A Minibinder Against a Ferric Iron ABC Transporter Subunit

The starting design was a 72-residue minibinder that rested its third and fourth helices, and the loop between them, against a patch of strands and loops on its target. That target was the ATP-binding protein of a ferric iron ABC transporter from the Klebsiella/Raoultella group, and the sequence used may represent one domain of it.

Target sequence: MDEETALFLGDALILPARLSPGRASCALGDLATDALHPAGEGRVMLRPEQLSVSVSGPQESTAIIRDVDFSGQLSTLTLSMAGHERPIVLRTVSQPAWQPGAMVRLTVSGKARVFSG

Starting design: QRAELRRAIAKLKNPDMRKFAEAFLKRLEDGEFEDKEEYADRLRDLIREHAKSFDSTDPYAALALLRYLASN

Modelled complex:
């Protein structure tokens, strides 16, 4: 799936990354990738279901909650991640800690998809 | 560490947070040390108040400031 197709589908988080074979270093840390690829600059794609959010201290946090839309059992979080121009939008189980200004750590499960380039 | 903190503060666009951070940096440079926990609490309150208006640079600077206060 190329970058234009991924962006067209609308849900993906796309981040610049420094690539090494089987790994990518990006704003969310050092991630496993879905393929071996040459070292160099590139981008990775993550789907929202790969992201987990927890309230954390400043050393561990990568984002700040910008807004919370409470819908009962689920909340929609809008996150400002350091160094990432677009806000990140996630749905997750509601909890009292979701408040504007809360510092959060984003963690990734599974593998990131690499775009060359 | 002060050079990196200064660069982070320079990237702040939110005027209330920038004013707070510049005042903190001036006191630090003048050797006037205060309770860093109190500064961290005030910064957290400002972050909470202004979070909806953050762009991509404000969280970088806010986290850098909080990390500095926590480590010193």
């Amino acid at each position: 799936m190329d970058e234009e197709t991924a962006l067209f589908l609308g849900d993906a988080l796309i981040l610049p990354a420094r690539l090494s074979p089987g790994r990518a270093s990006c704003a969310l840390g050092d991630l496993a990738t879905d393929a071996l690829h040459p070292a160099g600059e590139g981008r990775v794609m993550l789907r929202p279901e790969q992201l987990s959010v927890s309230v954390s201290g400043p050393q561990e946090s990568t984002a700040i909650i910008r807004d919370v839309d409470f819908s009962g059992q689920l909340s929609t979080l809008t996150l400002s991640m350091a160094g990432h121009e677009r806000p990140i939008v996630l749905r997750t189980v509601s909890q009292p800690a979701w408040q504007p200004g809360a510092m959060v750590r984003l963690t990734v499960s599974g593998k990131a998809r690499v775009f060359s380039g | 560490q002060r050079a990196e903190l200064r660069r982070a503060i320079a990237k702040l666009k939110n005027p209330d947070m920038r004013k707070f951070a510049e005042a903190f940096l001036k006191r630090l440079e003048d050797g006037e040390f205060e309770d860093k926990e109190e500064y961290a609490d005030r910064l957290r309150d400002l972050i909470r108040e202004h979070a909806k208006s953050f762009d991509s640079t404000d969280p970088y600077a806010a986290l850098a400031l909080l990390r500095y206060l926590a480590s010193n």

All structures and effects on binding described here came from computation, and none was measured in an experiment.

At the centre of the site, target Ile64 was surrounded by binder Ile47, Phe54 and Pro59. Ile47 also reached target Gly101, and Pro59 reached target Ser80. In the binder's loop, Ala51 lay against target Pro100, while Lys52 made a backbone hydrogen bond to target Arg66 and a salt bridge with target Asp67. Along the binder's fourth helix, Tyr60 met target Ala82, Leu63 covered target Ser61, Thr62 and Met103, and Leu66 touched target Pro58 and Met103. Binder Arg67 lay along target Pro58 and Gln59 and hydrogen-bonded to the target backbone at Pro58 and Ser61.

The first trial made the replacement Arg48Gly in the binder's third helix, and the predicted effect was negative. The arginine had only grazed target Gln99, Pro100 and Gly101, yet the variant could not be placed on the target with confidence. Glycine favors helices poorly and may have loosened this one, although the loss of the arginine itself could also have mattered.

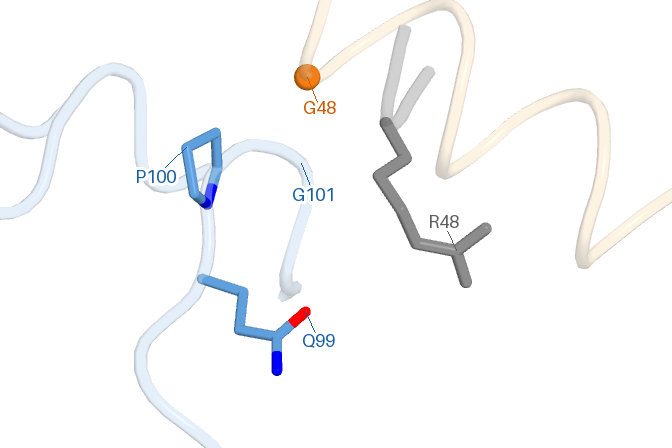
Arg48Gly beside target Gln99, Pro100 and Gly101, with the old side chain in gray, the new one in orange and target residues in blue. These views use one predicted model apiece and draw its polar contacts as dashes; the text goes by what most predictions agree on, which may be fewer bonds.

Leu66Ile, in the second trial, left predicted binding essentially unchanged. Isoleucine touched target Pro58 and Met103 just as leucine had, although binder Pro59 lost its contact with target Ile64. This nonpolar patch appeared to accept either isomer. The starting design remained the running best.

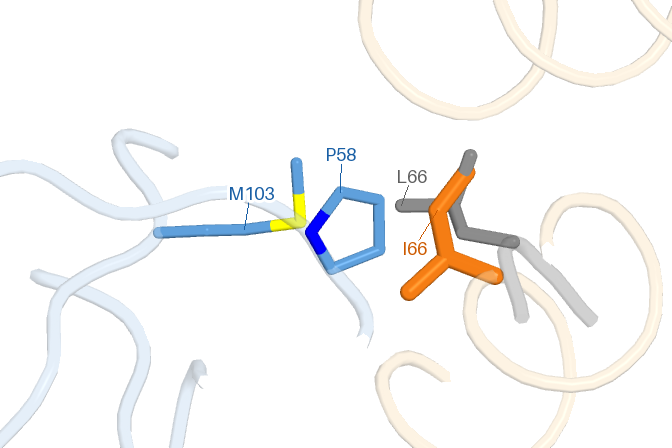
Leu66Ile with target Pro58 and Met103.

The third trial, Pro59Gln, was predicted to diminish binding. Proline had fitted against target Ile64 and Ser80, and with glutamine no reliable binding arrangement emerged. A longer, polar side chain was probably hard to accommodate so close to the hydrophobic isoleucine.

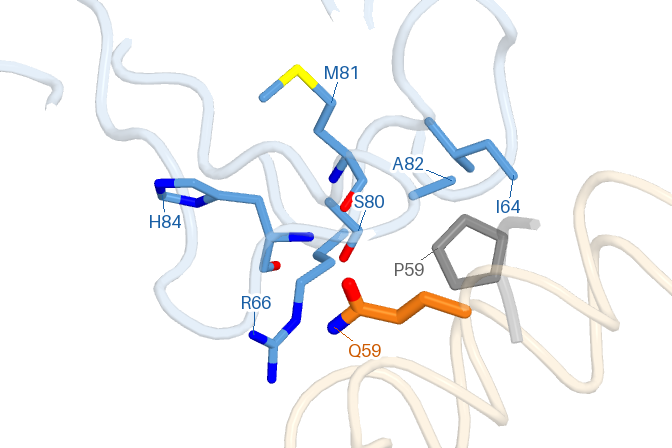
Pro59Gln among target residues including Ile64, Ser80, Met81 and Ala82.

In the fourth trial, Arg48Leu had a negative predicted effect. The light contact with target Gln99, Pro100 and Gly101 again gave way to an uncertain placement. Since leucine suits helices well, flexibility could not explain both replacements at this position. The arginine's charge or reach may have mattered in a way its sparse contacts did not reveal.

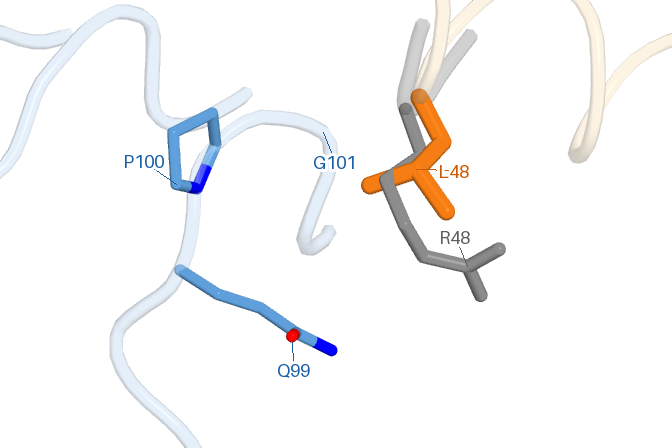
Arg48Leu near target Gln99, Pro100 and Gly101.

The fifth trial combined Arg48Met with Ala51Val, and the pair was predicted to diminish binding. Alanine had sat against target Pro100, next to the stretch skimmed by binder Arg48, but the variant's position was unclear. Branched valine might have crowded the proline. However, both earlier replacements of Arg48 had been unfavorable on their own, so valine could not be singled out.

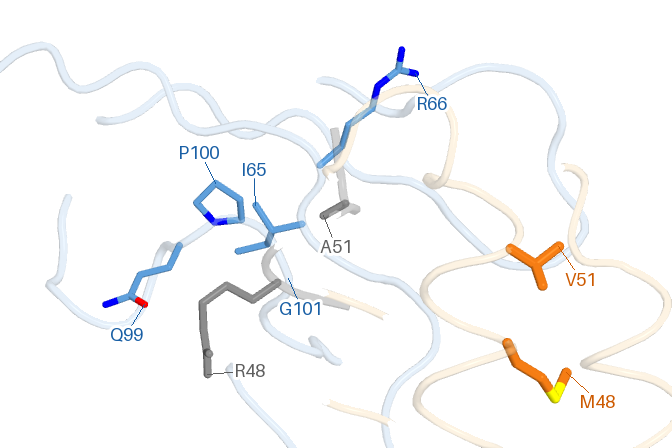
Arg48Met and Ala51Val, laid onto the earlier design's pose, with target Ile65, Arg66, Gln99, Pro100 and Gly101.

For Lys52Asn with Arg67Asn, the sixth trial, the predicted effect was negative, and the complex could not be modelled with confidence. Asparagine is short and neutral, so it probably could reproduce neither the lysine's salt bridge to target Asp67 nor the arginine's reach to the backbone of target Pro58 and Ser61. The two effects could not be separated.

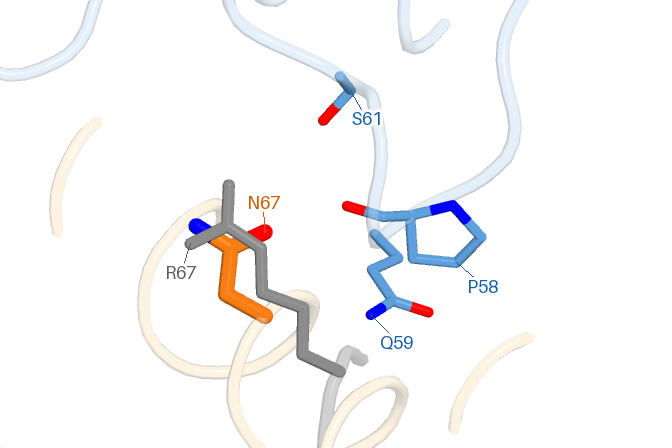
Arg67Asn with target Pro58, Gln59 and Ser61.

The seventh trial paired Phe54Leu with Tyr60Glu and was predicted to boost binding. The partners stayed the same: leucine took over the contact with target Ile64, and glutamate the contact with target Ala82. A smaller aliphatic group may have fitted the isoleucine more comfortably, or glutamate may have suited the edge of the site better than an aromatic ring, but the contacts did not settle the matter. Both replacements were carried forward in the new running best.

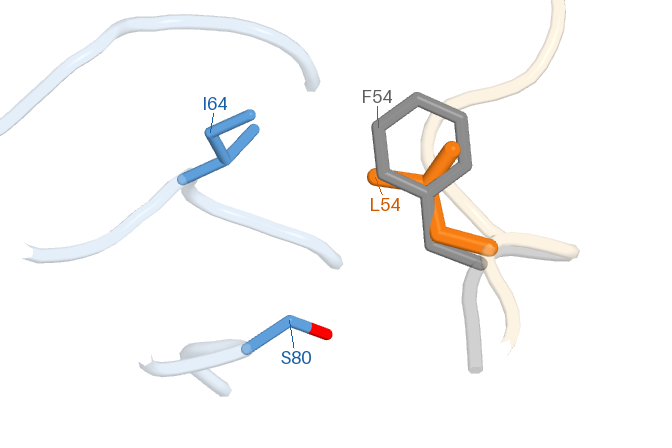
Phe54Leu with target Ile64 and Ser80.

Ala51Arg and Leu54Ile came together in the eighth trial, with a strongly negative predicted effect. The old residues had rested on target Pro100 and Ile64 respectively, whereas the variant found no convincing position. Arginine added considerable bulk and a positive charge near target Arg66, and isoleucine moved a branch closer to the binder's backbone. Either might have disturbed the loop.

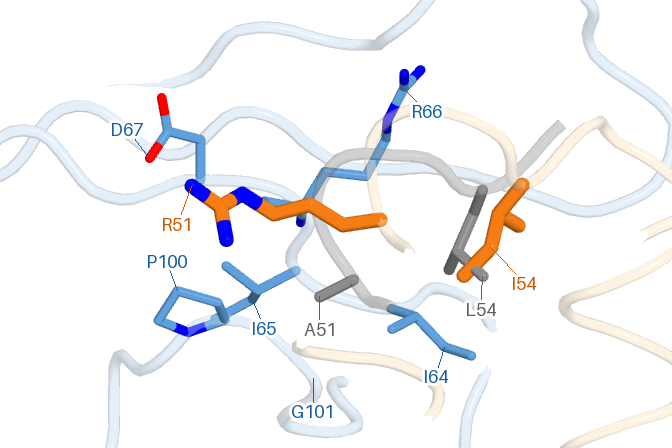
Ala51Arg and Leu54Ile among target residues including Ile64, Arg66, Asp67 and Pro100.

The ninth trial, Arg44Val, was predicted to diminish binding greatly. This arginine of the third helix had merely brushed target Met103, yet without it the binder's placement became doubtful. So light a contact did not explain so large a change.

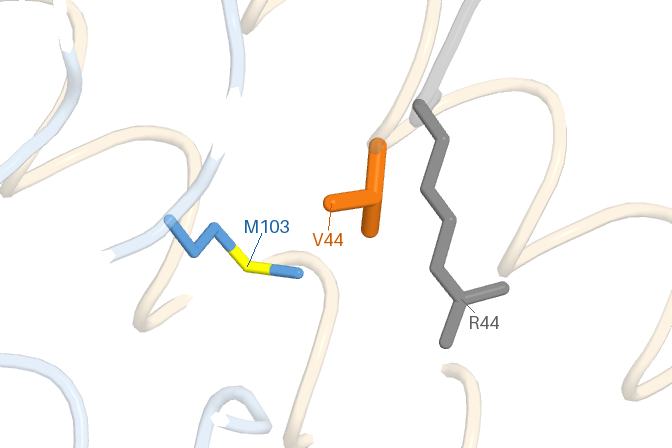
Arg44Val, laid onto the earlier design's pose, near target Met103.

In the tenth trial, the predicted effect of Ala70Glu was positive. Near the end of the fourth helix, alanine had made a glancing contact with target Gln59, and glutamate made a similarly faint one with target Pro58. The contacts offered little explanation, although a charged side chain may have suited this peripheral position, a helical turn from binder Arg67. Glu70 joined Leu54 and Glu60 in the running best.

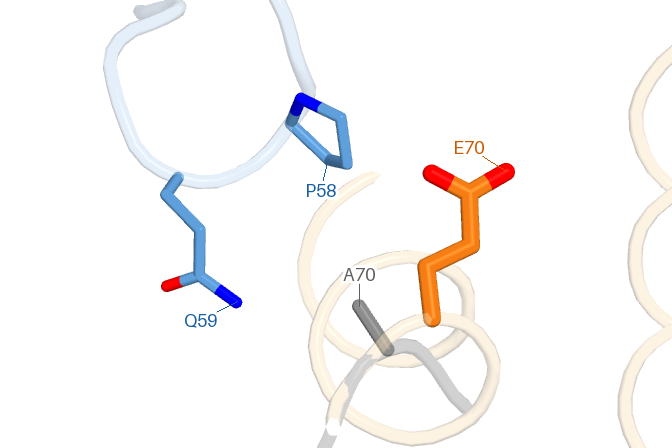
Ala70Glu with target Pro58 and Gln59.

Arg44Leu, the eleventh trial, had a strongly negative predicted effect. The arginine had lain just within reach of target Pro58 and Met103, and the leucine variant had no dependable placement. Helix-friendly leucine thus fared much as valine had. This suggested a need for the arginine's charge or length, perhaps to support the binder's own structure.

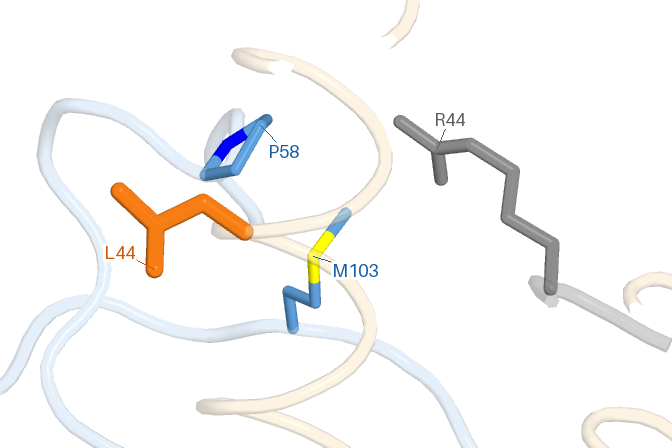
Arg44Leu, laid onto the earlier design's pose, near target Pro58 and Met103.

The twelfth trial introduced Ala51Asn and Arg67Thr, which together were predicted to diminish binding sharply. In the running best, Ala51 touched target Pro100, and Arg67 made hydrogen bonds with target Pro58, Gln59 and Ser61. How the variant would sit remained unresolved. Threonine was probably too short to maintain that network, although the larger, polar asparagine could also have contributed.

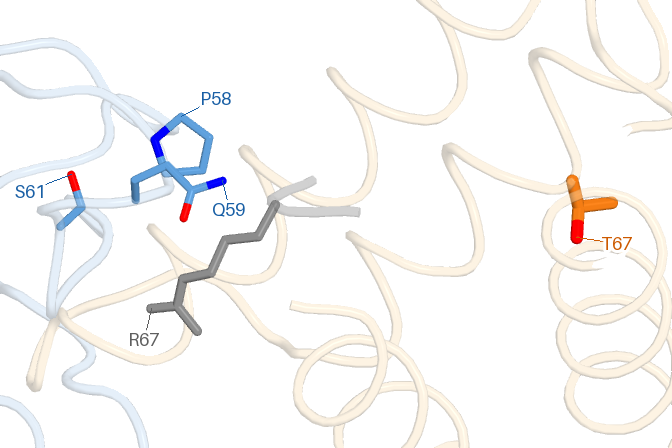
Arg67Thr, laid onto the earlier design's pose, with target Pro58, Gln59 and Ser61.

With Arg67Met and Glu70Trp in the thirteenth trial, the predicted effect was strongly negative, and no trustworthy complex emerged. Methionine retained much of the arginine's length, but its side chain could not donate hydrogen bonds to the target backbone. Tryptophan, meanwhile, put a large ring where glutamate had only skimmed target Pro58. Lost hydrogen bonds, crowding or both could have been responsible.

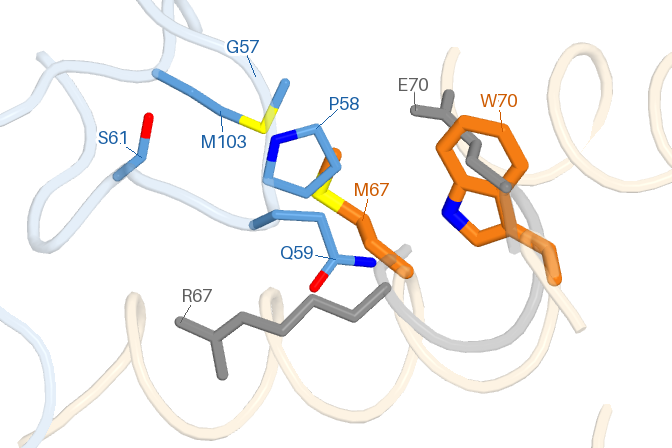
Arg67Met and Glu70Trp, laid onto the earlier design's pose, with target Gly57, Pro58, Gln59, Ser61 and Met103.

The fourteenth trial, Leu63Met, was predicted to diminish binding. Methionine kept the contacts with target Ser61, Thr62 and Met103 but lost one that leucine had by then made with target Pro58. Elsewhere, binder Glu60 left target Ala82, and binder Arg67 lost its hydrogen bonds to target Gln59 and Ser61. Binder Ala51 gained a contact with target Arg66, and binder Ser56 a backbone hydrogen bond with target Gly83, but these apparently did not compensate. Leucine's branched shape may have helped to seat the whole helix.

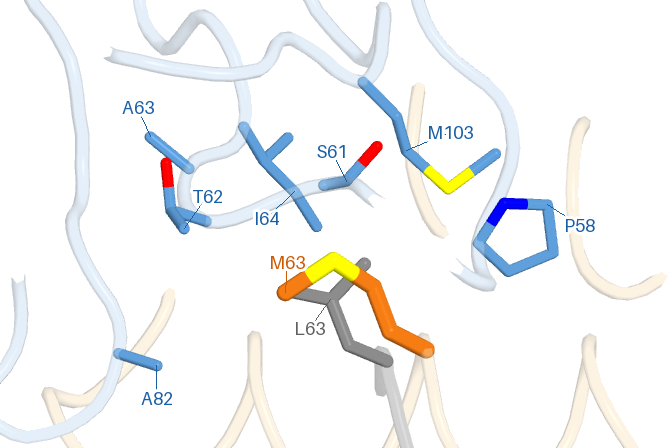
Leu63Met among target residues including Pro58, Ser61, Thr62 and Met103.

Lys52Arg, in the fifteenth trial, had a strongly negative predicted effect. Lysine had supplied the salt bridge to target Asp67 and a backbone hydrogen bond to target Arg66, while the arginine variant could not be positioned reliably. Positive charge alone therefore seemed insufficient. The broader guanidinium group may have fitted poorly beside the target's own arginine.

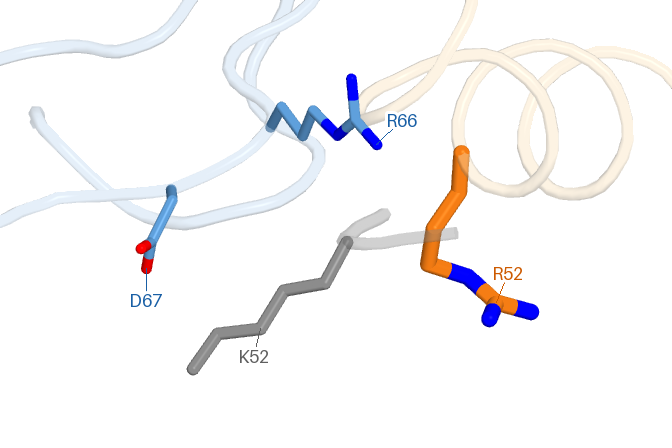
Lys52Arg, laid onto the earlier design's pose, with target Arg66 and Asp67.

The sixteenth trial made the replacement Leu54Lys, which was predicted to diminish binding greatly. Leucine had covered part of target Ile64, but lysine kept no consistent contact with the target, probably because its charge was better accommodated in water. The backbone hydrogen bond to target Arg66 shifted from binder Lys52 to Ala51, binder Leu63 exchanged target Ser61 for Ile64, and binder Ser56 lost a contact with target Glu85. Removing one hydrophobic contact thus appeared to shift much of the interface.

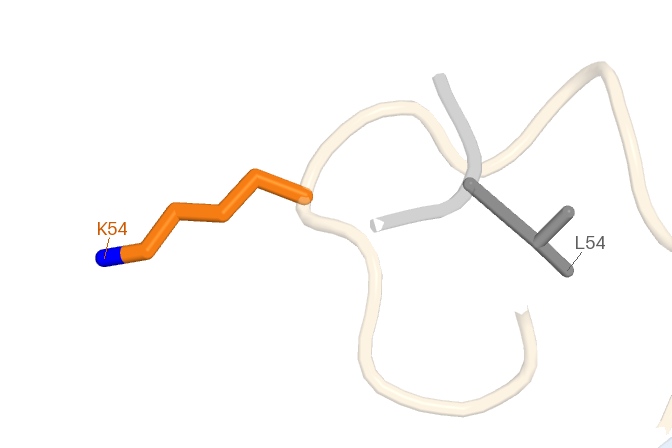
Leu54Lys, with the old binder laid onto the new pose and no target residue close enough to be drawn.

The predicted effect of Glu60Ser with Glu70Asp, the seventeenth trial, was negative. Serine preserved the contact with target Ala82 and added a hydrogen bond to the backbone of target Gly83. Aspartate lightly touched target Gln59 as well as Pro58. These contacts did not account for the outcome, and they showed that an extra hydrogen bond need not improve a design.

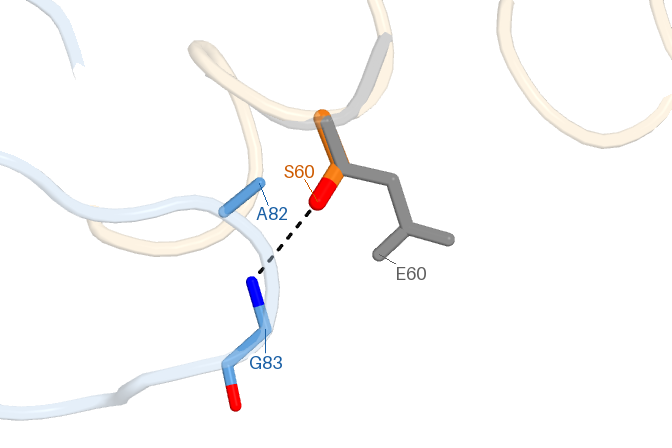
Glu60Ser with target Ala82 and Gly83.

In the eighteenth trial, Pro59Ala was predicted to boost binding greatly. Alanine retained the contacts with target Ile64 and Ser80. Around it, binder Leu54 gained a backbone hydrogen bond to target Ser80 and binder Leu63 reached target Ile64, while binder Ser56 parted from target Glu85. Removing the rigid ring may have let the loop and helix settle closer to the strands, and a preference for a small side chain would also fit the earlier result with glutamine. Ala59 was kept in the running best.

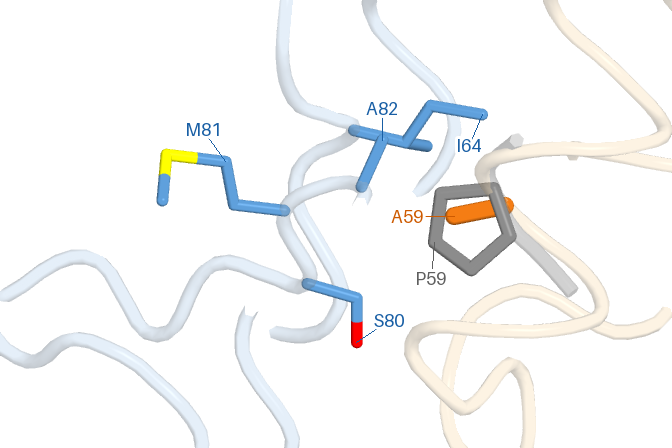
Pro59Ala with target Ile64, Ser80, Met81 and Ala82.

The nineteenth trial, Leu66Phe, had a negative predicted effect. Phenylalanine still met target Pro58 and Met103, but binder Leu63 lost its contact with target Ser61. Since isoleucine had been tolerated here, the larger ring may have exceeded the available space and nudged the helix.

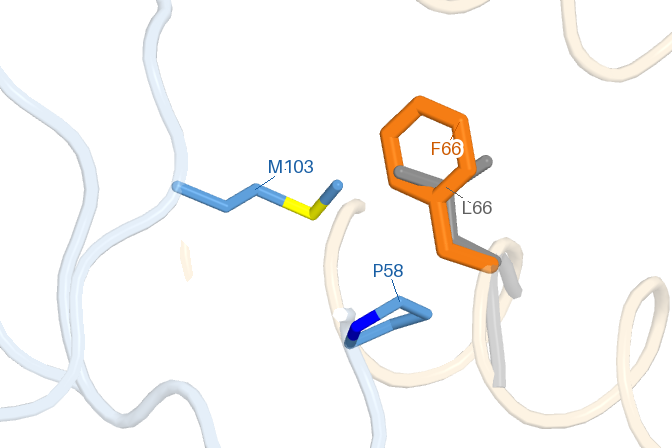
Leu66Phe with target Pro58 and Met103.

The best design overall came from the eighteenth trial. It carried Phe54Leu, Pro59Ala, Tyr60Glu and Ala70Glu, which together were predicted to boost binding greatly over the start, and its interface was modelled with confidence.

Final design: QRAELRRAIAKLKNPDMRKFAEAFLKRLEDGEFEDKEEYADRLRDLIREHAKSLDSTDAEAALALLRYLESN

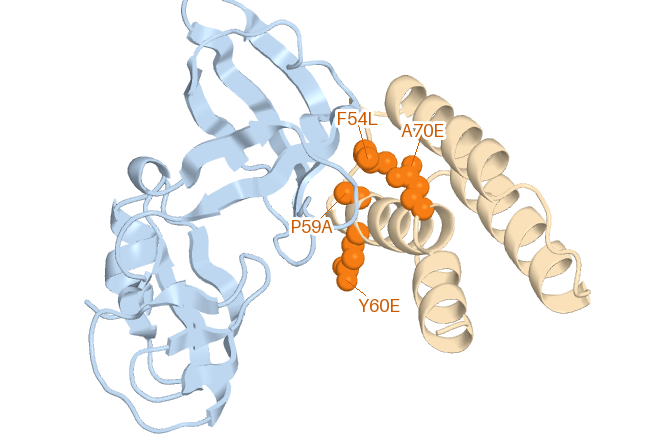
The whole final complex, with the target in pale blue, the binder in pale orange and the side chains that differ from the start as orange spheres.

Taken together, the predictions favored compact nonpolar side chains around target Ile64, supplied by binder Ile47, Leu54, Ala59 and Leu63. Alanine was preferred to proline or glutamine at position 59, leucine to lysine at 54, and leucine to methionine at 63, while Ile47 was never varied. Against target Pro58 and Met103, binder position 66 accepted leucine or isoleucine but fared worse with an aromatic ring.

On either side of that core, the predictions favored keeping two polar anchors: binder Lys52 against target Arg66 and Asp67, and binder Arg67 along the target backbone from Pro58 to Ser61. Even arginine was a poor substitute for Lys52. The case for Arg67, like that for a small Ala51 against target Pro100, rested on contacts and paired replacements only. At the binder's rim, glutamate was favored at position 70, and at position 60 in company with Leu54. The changes to avoid, according to the predictions, were adding charge or bulk to the nonpolar centre, altering the anchors, and replacing binder Arg44 or Arg48 with nonpolar residues, however little those arginines seemed to touch the target.